# Reading an antibody interface with YgiN, mutant by mutant

The starting design is an antibody Fv that sits against helices and a loop of the bacterial quinol monooxygenase YgiN. Every structure and binding outcome here is computed rather than measured.

Target: MFHIMVLLKVKNPRDIDTVATLLAQVSAVTLEEESCCKKLDVYHSQVDPNLFVLVEQWDKKEDWEAHRNERAFKEIYQPQVLPLVEREPHISELISTPRSL

Starting design: VH: EVQLQESGPSLVKPSQTLSLTCSVTGDSVTDDIWSWIRKFPGNKLEYMGYIFITGFTIYHPSLKSRISITRDTSKNQYYLQLNSVTTEDTATYYCARGFFEYWGQGTSVTVSS VL: DIVLTQSPATLSVTPGDSVSLSCRASQSVKKLLHWYQQKSHESPRLLIKYATRSVSGIPSRFSGSGSGTDFTLSINSVETEDFGMYFCQQALRLPLTFGGGTKLEIK

This is the structural model for those sequences.
Amino acid sequence: MFHIMVLLKVKNPRDIDTVATLLAQVSAVTLEEESCCKKLDVYHSQVDPNLFVLVEQWDKKEDWEAHRNERAFKEIYQPQVLPLVEREPHISELISTPRSL
Amino acid sequence: EVQLQESGPSLVKPSQTLSLTCSVTGDSVTDDIWSWIRKFPGNKLEYMGYIFITGFTIYHPSLKSRISITRDTSKNQYYLQLNSVTTEDTATYYCARGFFEYWGQGTSVTVSS
Amino acid sequence: DIVLTQSPATLSVTPGDSVSLSCRASQSVKKLLHWYQQKSHESPRLLIKYATRSVSGIPSRFSGSGSGTDFTLSINSVETEDFGMYFCQQALRLPLTFGGGTKLEIK
Repeated sequence: MFHIMVLLKVKNPRDIDTVATLLAQVSAVTLEEESCCKKLDVYHSQVDPNLFVLVEQWDKKEDWEAHRNERAFKEIYQPQVLPLVEREPHISELISTPRSL
Repeated sequence: EVQLQESGPSLVKPSQTLSLTCSVTGDSVTDDIWSWIRKFPGNKLEYMGYIFITGFTIYHPSLKSRISITRDTSKNQYYLQLNSVTTEDTATYYCARGFFEYWGQGTSVTVSS
Repeated sequence: DIVLTQSPATLSVTPGDSVSLSCRASQSVKKLLHWYQQKSHESPRLLIKYATRSVSGIPSRFSGSGSGTDFTLSINSVETEDFGMYFCQQALRLPLTFGGGTKLEIK
């Protein structure tokens, strides 16, 4: 299981609702079309309104890398989201979970 | 204060091209997603297409063969062209910013012989 | 395409009544469901965003609930300026789609 958290800081506050909508679209398309993606949750900070956090789980790191060739990345994330944000990826290890279900 | 104002003909003959302009003030046409939406007689609303911040366009599949959305950054305007219109294209046409946020006033277009 | 089905088509009420308008999606739109009001000769006005979030300048008598496929717009104590058309709209899947509308009219 490959885990990554991605911090996305919106450059201009006018773009917050556009980024929120696009990220929800990316999450939905990715989970529907890419079976190796097990989680792509989108959080919008209630403390910093410019901050979004993606919580992602993939079968393998290679599957996460191959995501760059998929429709969600090529048509939505790269051309429409990334120009509006500063990206900070955090490849992570799961060290504790309270339950499996 | 973002303001959007549609302009163009109110009457177009079948088989002609419908051309509409959206004039944007209070924002830059390159700073958001801009769309064209129409409301048919009977209150049915339809998104026609979008022009994205990068200039990429996505069109409703039913319109893809005859629609074009473009923009002019120097005039801060974006445009709808709908080719080969029929009476079924009679509607009120709106320009809009983003996916749901703000709409123009609307312009009524009738397609009639 | 995601089909949004609004019910009832027409809702006749007396000012002061509280009402609920339904929007059902053909597949999950999560929370990306927005509500609009449209009065005669006006452009649509955003009332509720993301199914439940209030919009600045909208009276607090308007509220939204639901997620996934079943959504409700509630109007507590309808006022005379509330009569008109109400639309839901989903923003999760392209093409973006609207419901057929509910007409709120005076009884």

Numbering is sequential along each chain, and antibody residues are marked heavy or light. Heavy Phe99 rests on target Thr21 and Leu22, while heavy Phe100, light Lys49 and light Tyr50 surround target Asp17. Salt bridges join heavy Asp27 to target Arg14 and light Arg93 to target Glu32. CDR-H2 reaches target Pro79, Gln80 and Leu84.

Each mutant is built from and compared with the incumbent, the best design so far.

## Heavy Asp27Gly + heavy Ile53Glu

What if CDR-H1 loses an acid and CDR-H2 gains one?

Prediction: The mutant is inferior by the score and is dropped. Heavy Gly27 cannot keep the salt bridge to target Arg14. Heavy Glu53 still meets target Leu84 but brings negative charge near target Asp15. Either change could hurt.

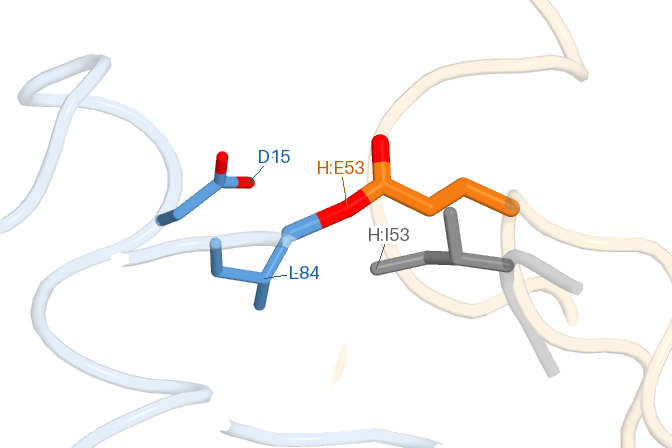
Heavy Ile53Glu, with the old side chain gray, the new one orange, and target Asp15 and Leu84 blue. These views use one predicted model apiece and draw its polar contacts as dashes; a bond that most other predictions lack is treated as absent in the text.

## Heavy Phe52Tyr + light Arg53Phe

How do an added hydroxyl and a new ring fare?

Prediction: Binding is predicted to diminish, so the starting design stays. Heavy Tyr52 adds a hydrogen bond to the target Gln80 backbone, while light 53 in CDR-L2 loses a faint touch on target His44. These contacts do not explain the decline.

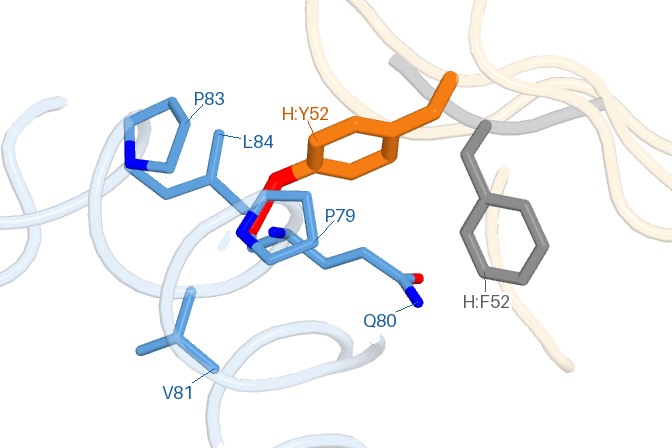
Heavy Phe52Tyr beside target Pro79, Gln80 and Leu84.

## Heavy Ile33Leu + heavy Ile53Val

Does reshaping two aliphatic side chains matter?

Prediction: This mutant is superior by the score and becomes the incumbent. Heavy 33, formerly against target Thr18 and Leu22, now only grazes Thr18, and heavy 53 eases off target Leu84. The gain may come from neighbors: heavy Tyr50 hydrogen-bonds to target Gln80, heavy Phe52 reaches target Leu84, and heavy Thr54 meets target Pro83.

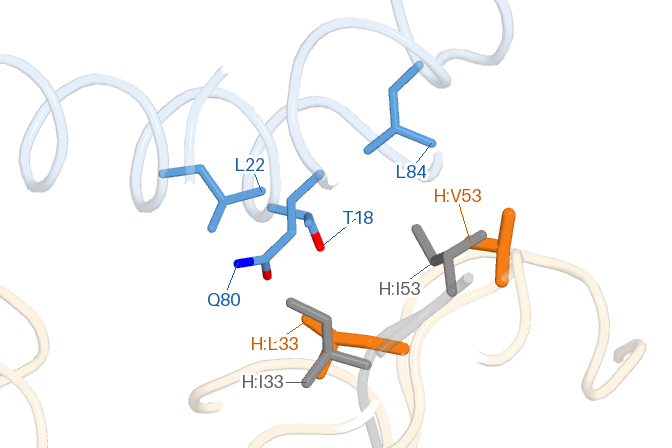
Heavy Ile33Leu + heavy Ile53Val with target Thr18, Leu22, Gln80 and Leu84.

## Heavy Tyr50Thr + light Leu92Val

What about smaller, branched residues in CDR-H2 and CDR-L3?

Prediction: The pair is computed to be strongly unfavorable and is discarded. Heavy Tyr50 had bonded to target Gln80, and light Leu92 had covered target Ala24 and Ala28. The mutant cannot be placed reliably, so its contacts are unknown.

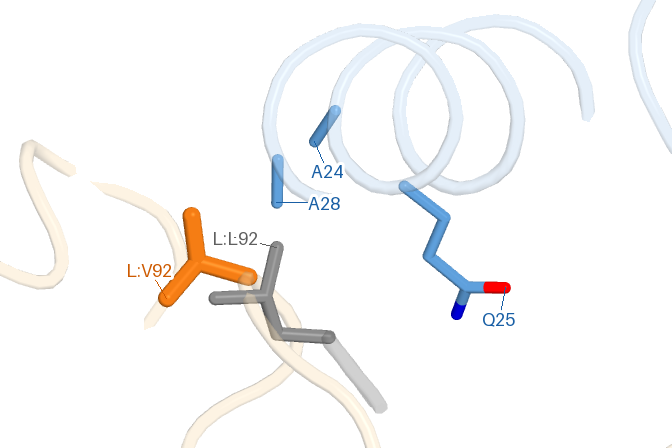
Light Leu92Val near target Ala24, Gln25 and Ala28.

## Heavy Phe100Lys + light Lys49Arg

How do lysine in CDR-H3 and arginine in the framework fare?

Prediction: The mutant is predicted to bind worse, and the incumbent stands. Heavy 100 trades packing against target Asp17 for a salt bridge, but light 49 loses its own bridge to that residue. The ion pair seems merely to move, at the cost of a ring.

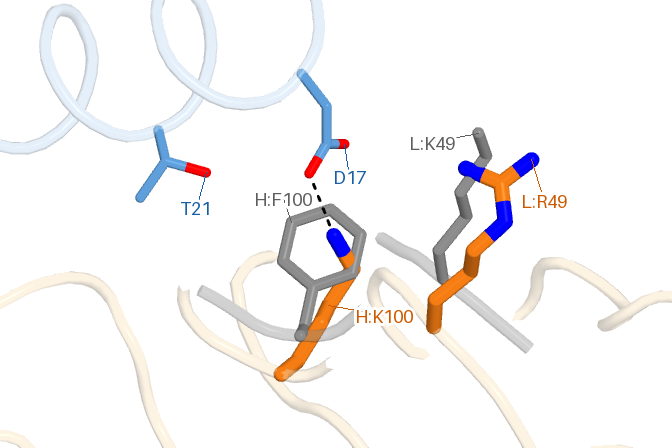
Heavy Phe100Lys + light Lys49Arg around target Asp17 and Thr21.

## Heavy Phe56Tyr + light Leu94Trp

What follows from larger residues in CDR-H2 and CDR-L3?

Prediction: The pair is predicted to be helpful and is carried forward. Heavy 56 keeps its packing against target Pro79 and Gln80 and adds a hydrogen bond to the target Glu75 backbone. Light 94 loses a marginal contact with target Gln25. The new bond may contribute, but neither replacement is tested alone.

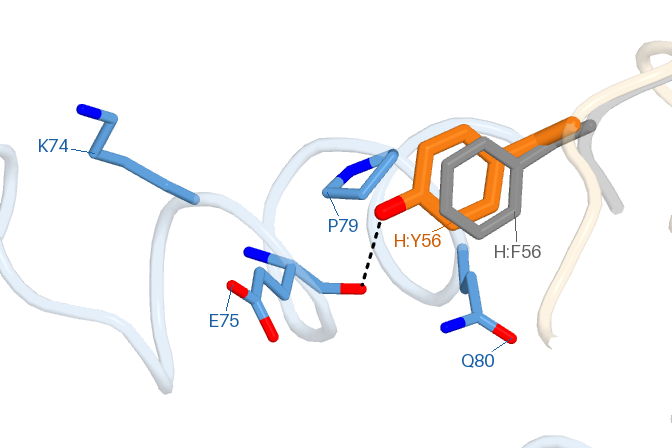
Heavy Phe56Tyr with target Lys74, Glu75, Pro79 and Gln80.

## Heavy Tyr56Ser + light Leu32Tyr

What if CDR-H2 gives up a tyrosine and CDR-L1 acquires one?

Prediction: The mutant is far inferior by the score and is set aside. Heavy Ser56 loses target Glu75, Pro79 and Gln80, probably for lack of reach. Light 32 still meets target Ala24, but light Ala91 loses its backbone hydrogen bond to target Gln25.

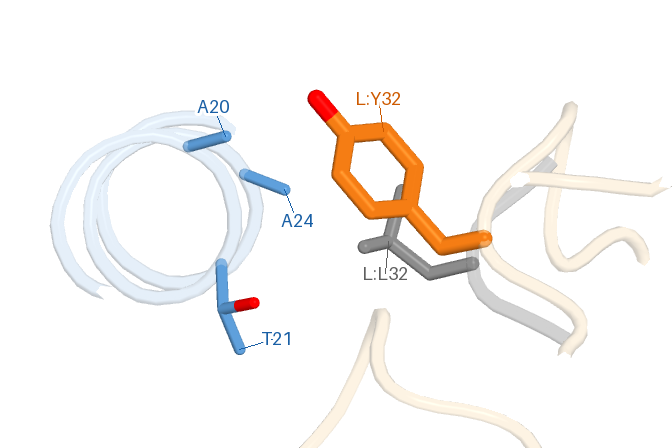
Light Leu32Tyr beside target Ala20, Thr21 and Ala24.

## Heavy Tyr50Gln + heavy Ile58Leu

How does CDR-H2 respond to glutamine and leucine?

Prediction: The replacements are computed to be unfavorable and are not kept. Heavy 50 loses its hydrogen bond and packing with target Gln80, suggesting that a flexible amide cannot stand in for the phenol ring. Heavy 58 loses faint contacts with target Glu75 and Gln80.

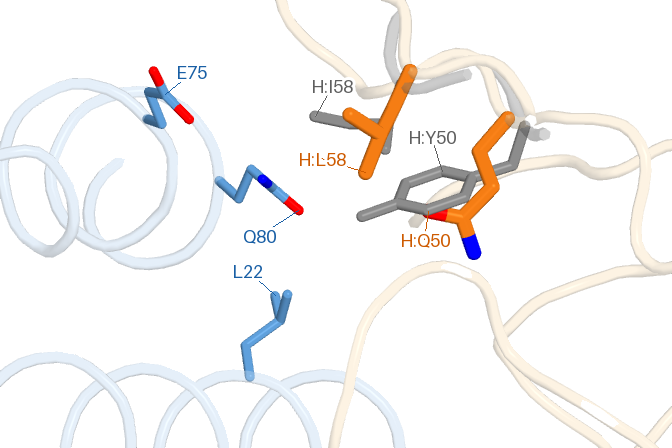
Heavy Tyr50Gln + heavy Ile58Leu near target Leu22, Glu75 and Gln80.

## Heavy Asp32Ser + light Ala91Gly

Does removing a charge and a methyl group matter?

Prediction: The pair is predicted to be harmless, with no clear gain, so the incumbent stays. Heavy 32 loses a salt bridge to target Arg14 but exchanges likely repulsion from target Asp15 for a hydrogen bond, perhaps an even trade. Light 91 keeps its backbone bond to target Gln25.

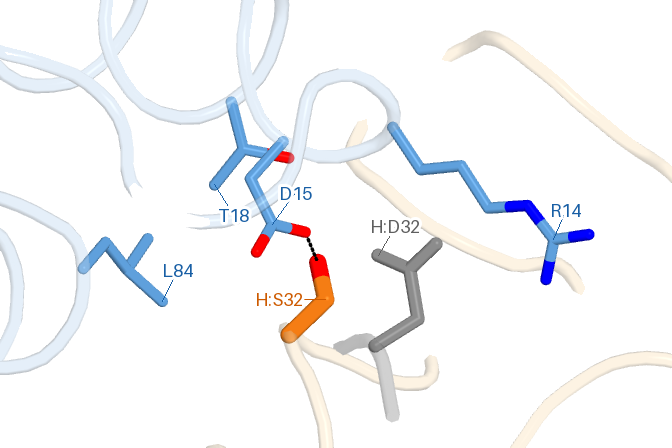
Heavy Asp32Ser with target Arg14, Asp15 and Thr18.

## Heavy Thr54Arg + heavy Phe99Leu

What do arginine in CDR-H2 and leucine in CDR-H3 bring?

Prediction: Binding is predicted to diminish sharply, and both are dropped. Heavy 54 leaves target Pro83. Heavy 99, which had spanned target Thr18, Thr21 and Leu22, retains only Thr21. Lost packing at either site may be responsible.

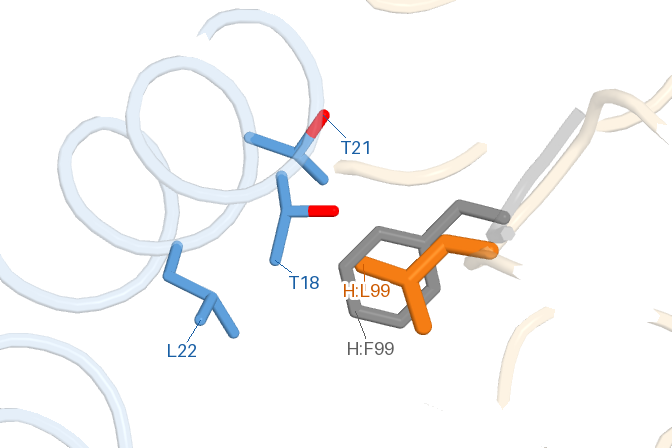
Heavy Phe99Leu beside target Thr18, Thr21 and Leu22.

## Heavy Leu33Asp + light Tyr50Leu

What if CDR-H1 takes an acid and CDR-L2 a leucine?

Prediction: This mutant is predicted to bind much worse and is discarded. Heavy 33 loosens against target Thr18. Light Leu50, lacking a hydroxyl and a ring, gives up the hydrogen bond to target Asp17 and only brushes it.

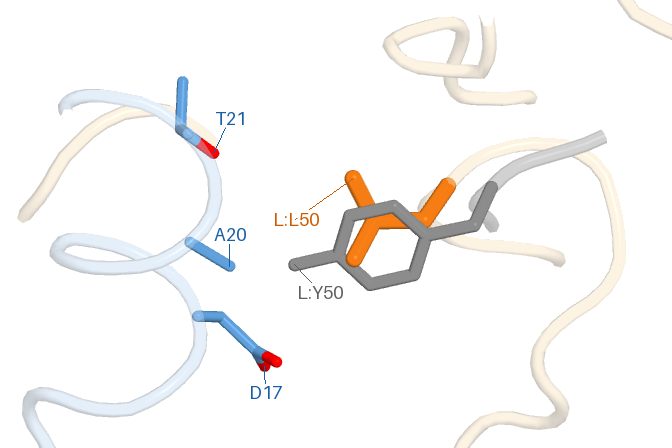
Light Tyr50Leu near target Asp17, Ala20 and Thr21.

## Heavy Leu33Ser + heavy Phe99Tyr

How are hydroxyls in CDR-H1 and CDR-H3 received?

Prediction: The pair is predicted to be very harmful, leaving the incumbent in place. Both positions lose target Thr18, although heavy Tyr99 keeps target Thr21 and Leu22. This patch may prefer nonpolar partners.

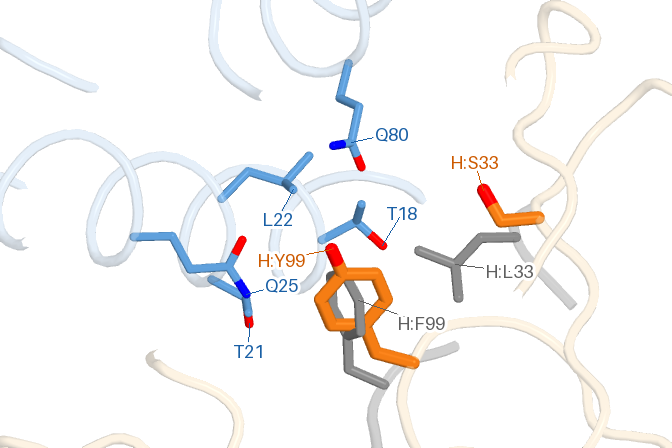
Heavy Leu33Ser + heavy Phe99Tyr with target Thr18, Thr21 and Leu22.

## Heavy Phe52Asn + light Leu32Phe

What if phenylalanine leaves CDR-H2 and appears in CDR-L1?

Prediction: The pair is predicted to boost binding and joins the incumbent. Heavy 52 exchanges packing against target Leu22, Gln80 and Leu84 for a hydrogen bond to the target Pro79 backbone. Light 32 extends from target Ala24 to cover Ala20 and Thr21 too. A flat ring plausibly suits these small residues, though tyrosine, paired differently, showed no such spread. Either replacement could supply the gain.

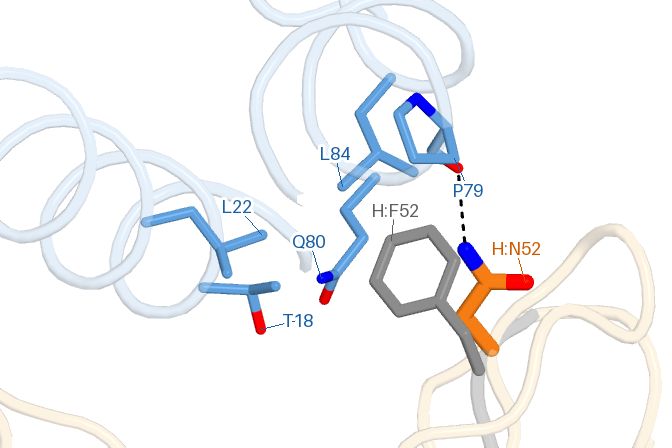
Heavy Phe52Asn among target Leu22, Pro79, Gln80 and Leu84.

## Heavy Thr54Ser + heavy Phe100Gly

What comes of trimming CDR-H2 and CDR-H3?

Prediction: The mutant is inferior by the score and is not kept. Without its methyl group, heavy 54 scarcely reaches target Pro83, and heavy Gly100 has no side chain to lay against target Asp17.

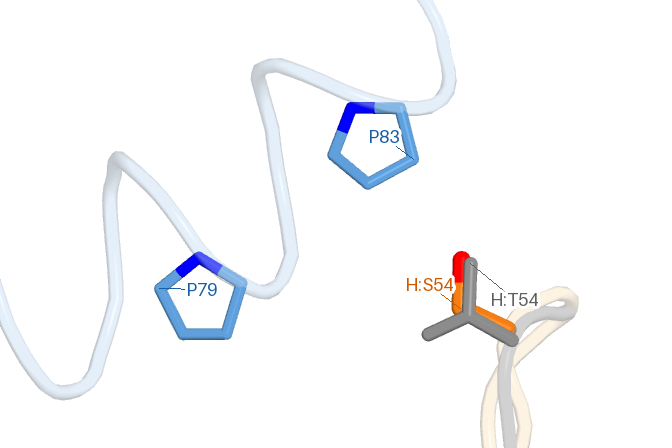
Heavy Thr54Ser beside target Pro79 and Pro83.

## Heavy Tyr56Phe + heavy Phe100Leu

Does it matter if one position sheds a hydroxyl and another a ring?

Prediction: The pair is computed to be unfavorable and is dropped. Heavy 56 lies against target Pro79 and Gln80 either way, its bond to target Glu75 being already absent in this incumbent. Heavy 100 loses target Asp17, the likelier cause.

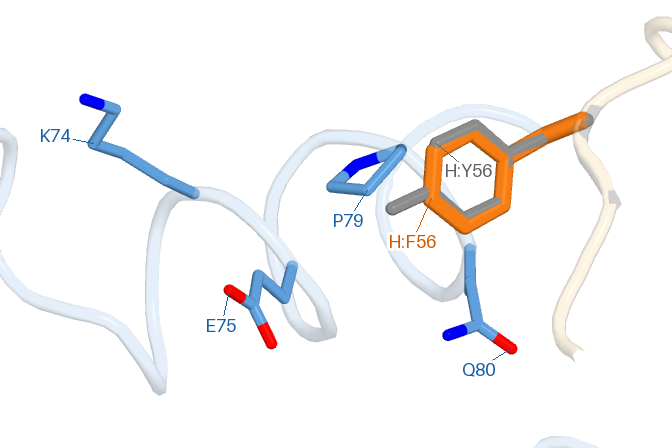
Heavy Tyr56Phe with target Glu75, Pro79 and Gln80.

## Heavy Phe100Gly + light Ala91Gly

How does glycine fare in both CDR3 loops?

Prediction: The mutant is predicted to bind worse, and the incumbent stands. Heavy 100 again loses target Asp17, and the light 91 backbone bond to target Gln25 fades to a slight touch. Light Ala91Gly appeared earlier in a neutral pair, which points tentatively to the missing ring.

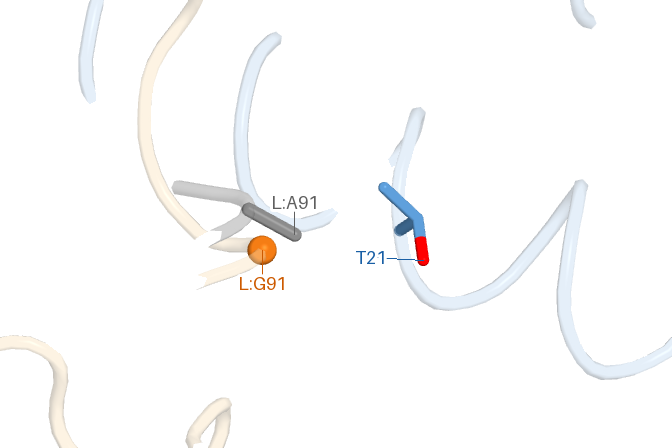
Light Ala91Gly near target Thr21.

## The resulting design

The best design carries heavy Ile33Leu + heavy Phe52Asn + heavy Ile53Val + heavy Phe56Tyr + light Leu32Phe + light Leu94Trp. It is far superior to the start by the score, and its interface is modelled with confidence.

Final design: VH: EVQLQESGPSLVKPSQTLSLTCSVTGDSVTDDLWSWIRKFPGNKLEYMGYINVTGYTIYHPSLKSRISITRDTSKNQYYLQLNSVTTEDTATYYCARGFFEYWGQGTSVTVSS VL: DIVLTQSPATLSVTPGDSVSLSCRASQSVKKFLHWYQQKSHESPRLLIKYATRSVSGIPSRFSGSGSGTDFTLSINSVETEDFGMYFCQQALRWPLTFGGGTKLEIK

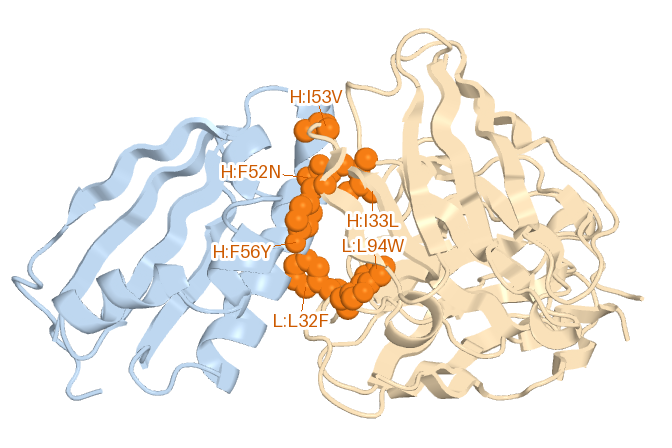
The final complex, with the target pale blue, the binder pale orange, and side chains that differ from the start as orange spheres.

## What YgiN wants from a binder

Along the target helix from Asp17 to Ala28, the predictions favor broad nonpolar side chains: phenylalanine at heavy 99, heavy 100 and light 32, with leucine at light 92. Polar partners complete this face, with light Tyr50 and light Lys49 at target Asp17, heavy Asp27 at target Arg14, and light Arg93 at target Glu32.

From target Pro79 to Leu84, they favor tyrosines at heavy 50 and 56, alongside compact heavy Asn52, Val53 and Thr54.

They disfavor removing the rings at heavy 50, 56, 99 and 100 or light 50, making heavy 33 polar, and placing glutamate at heavy 53 or arginine at heavy 54. Because the replacements all come in pairs, each single-position preference remains an inference.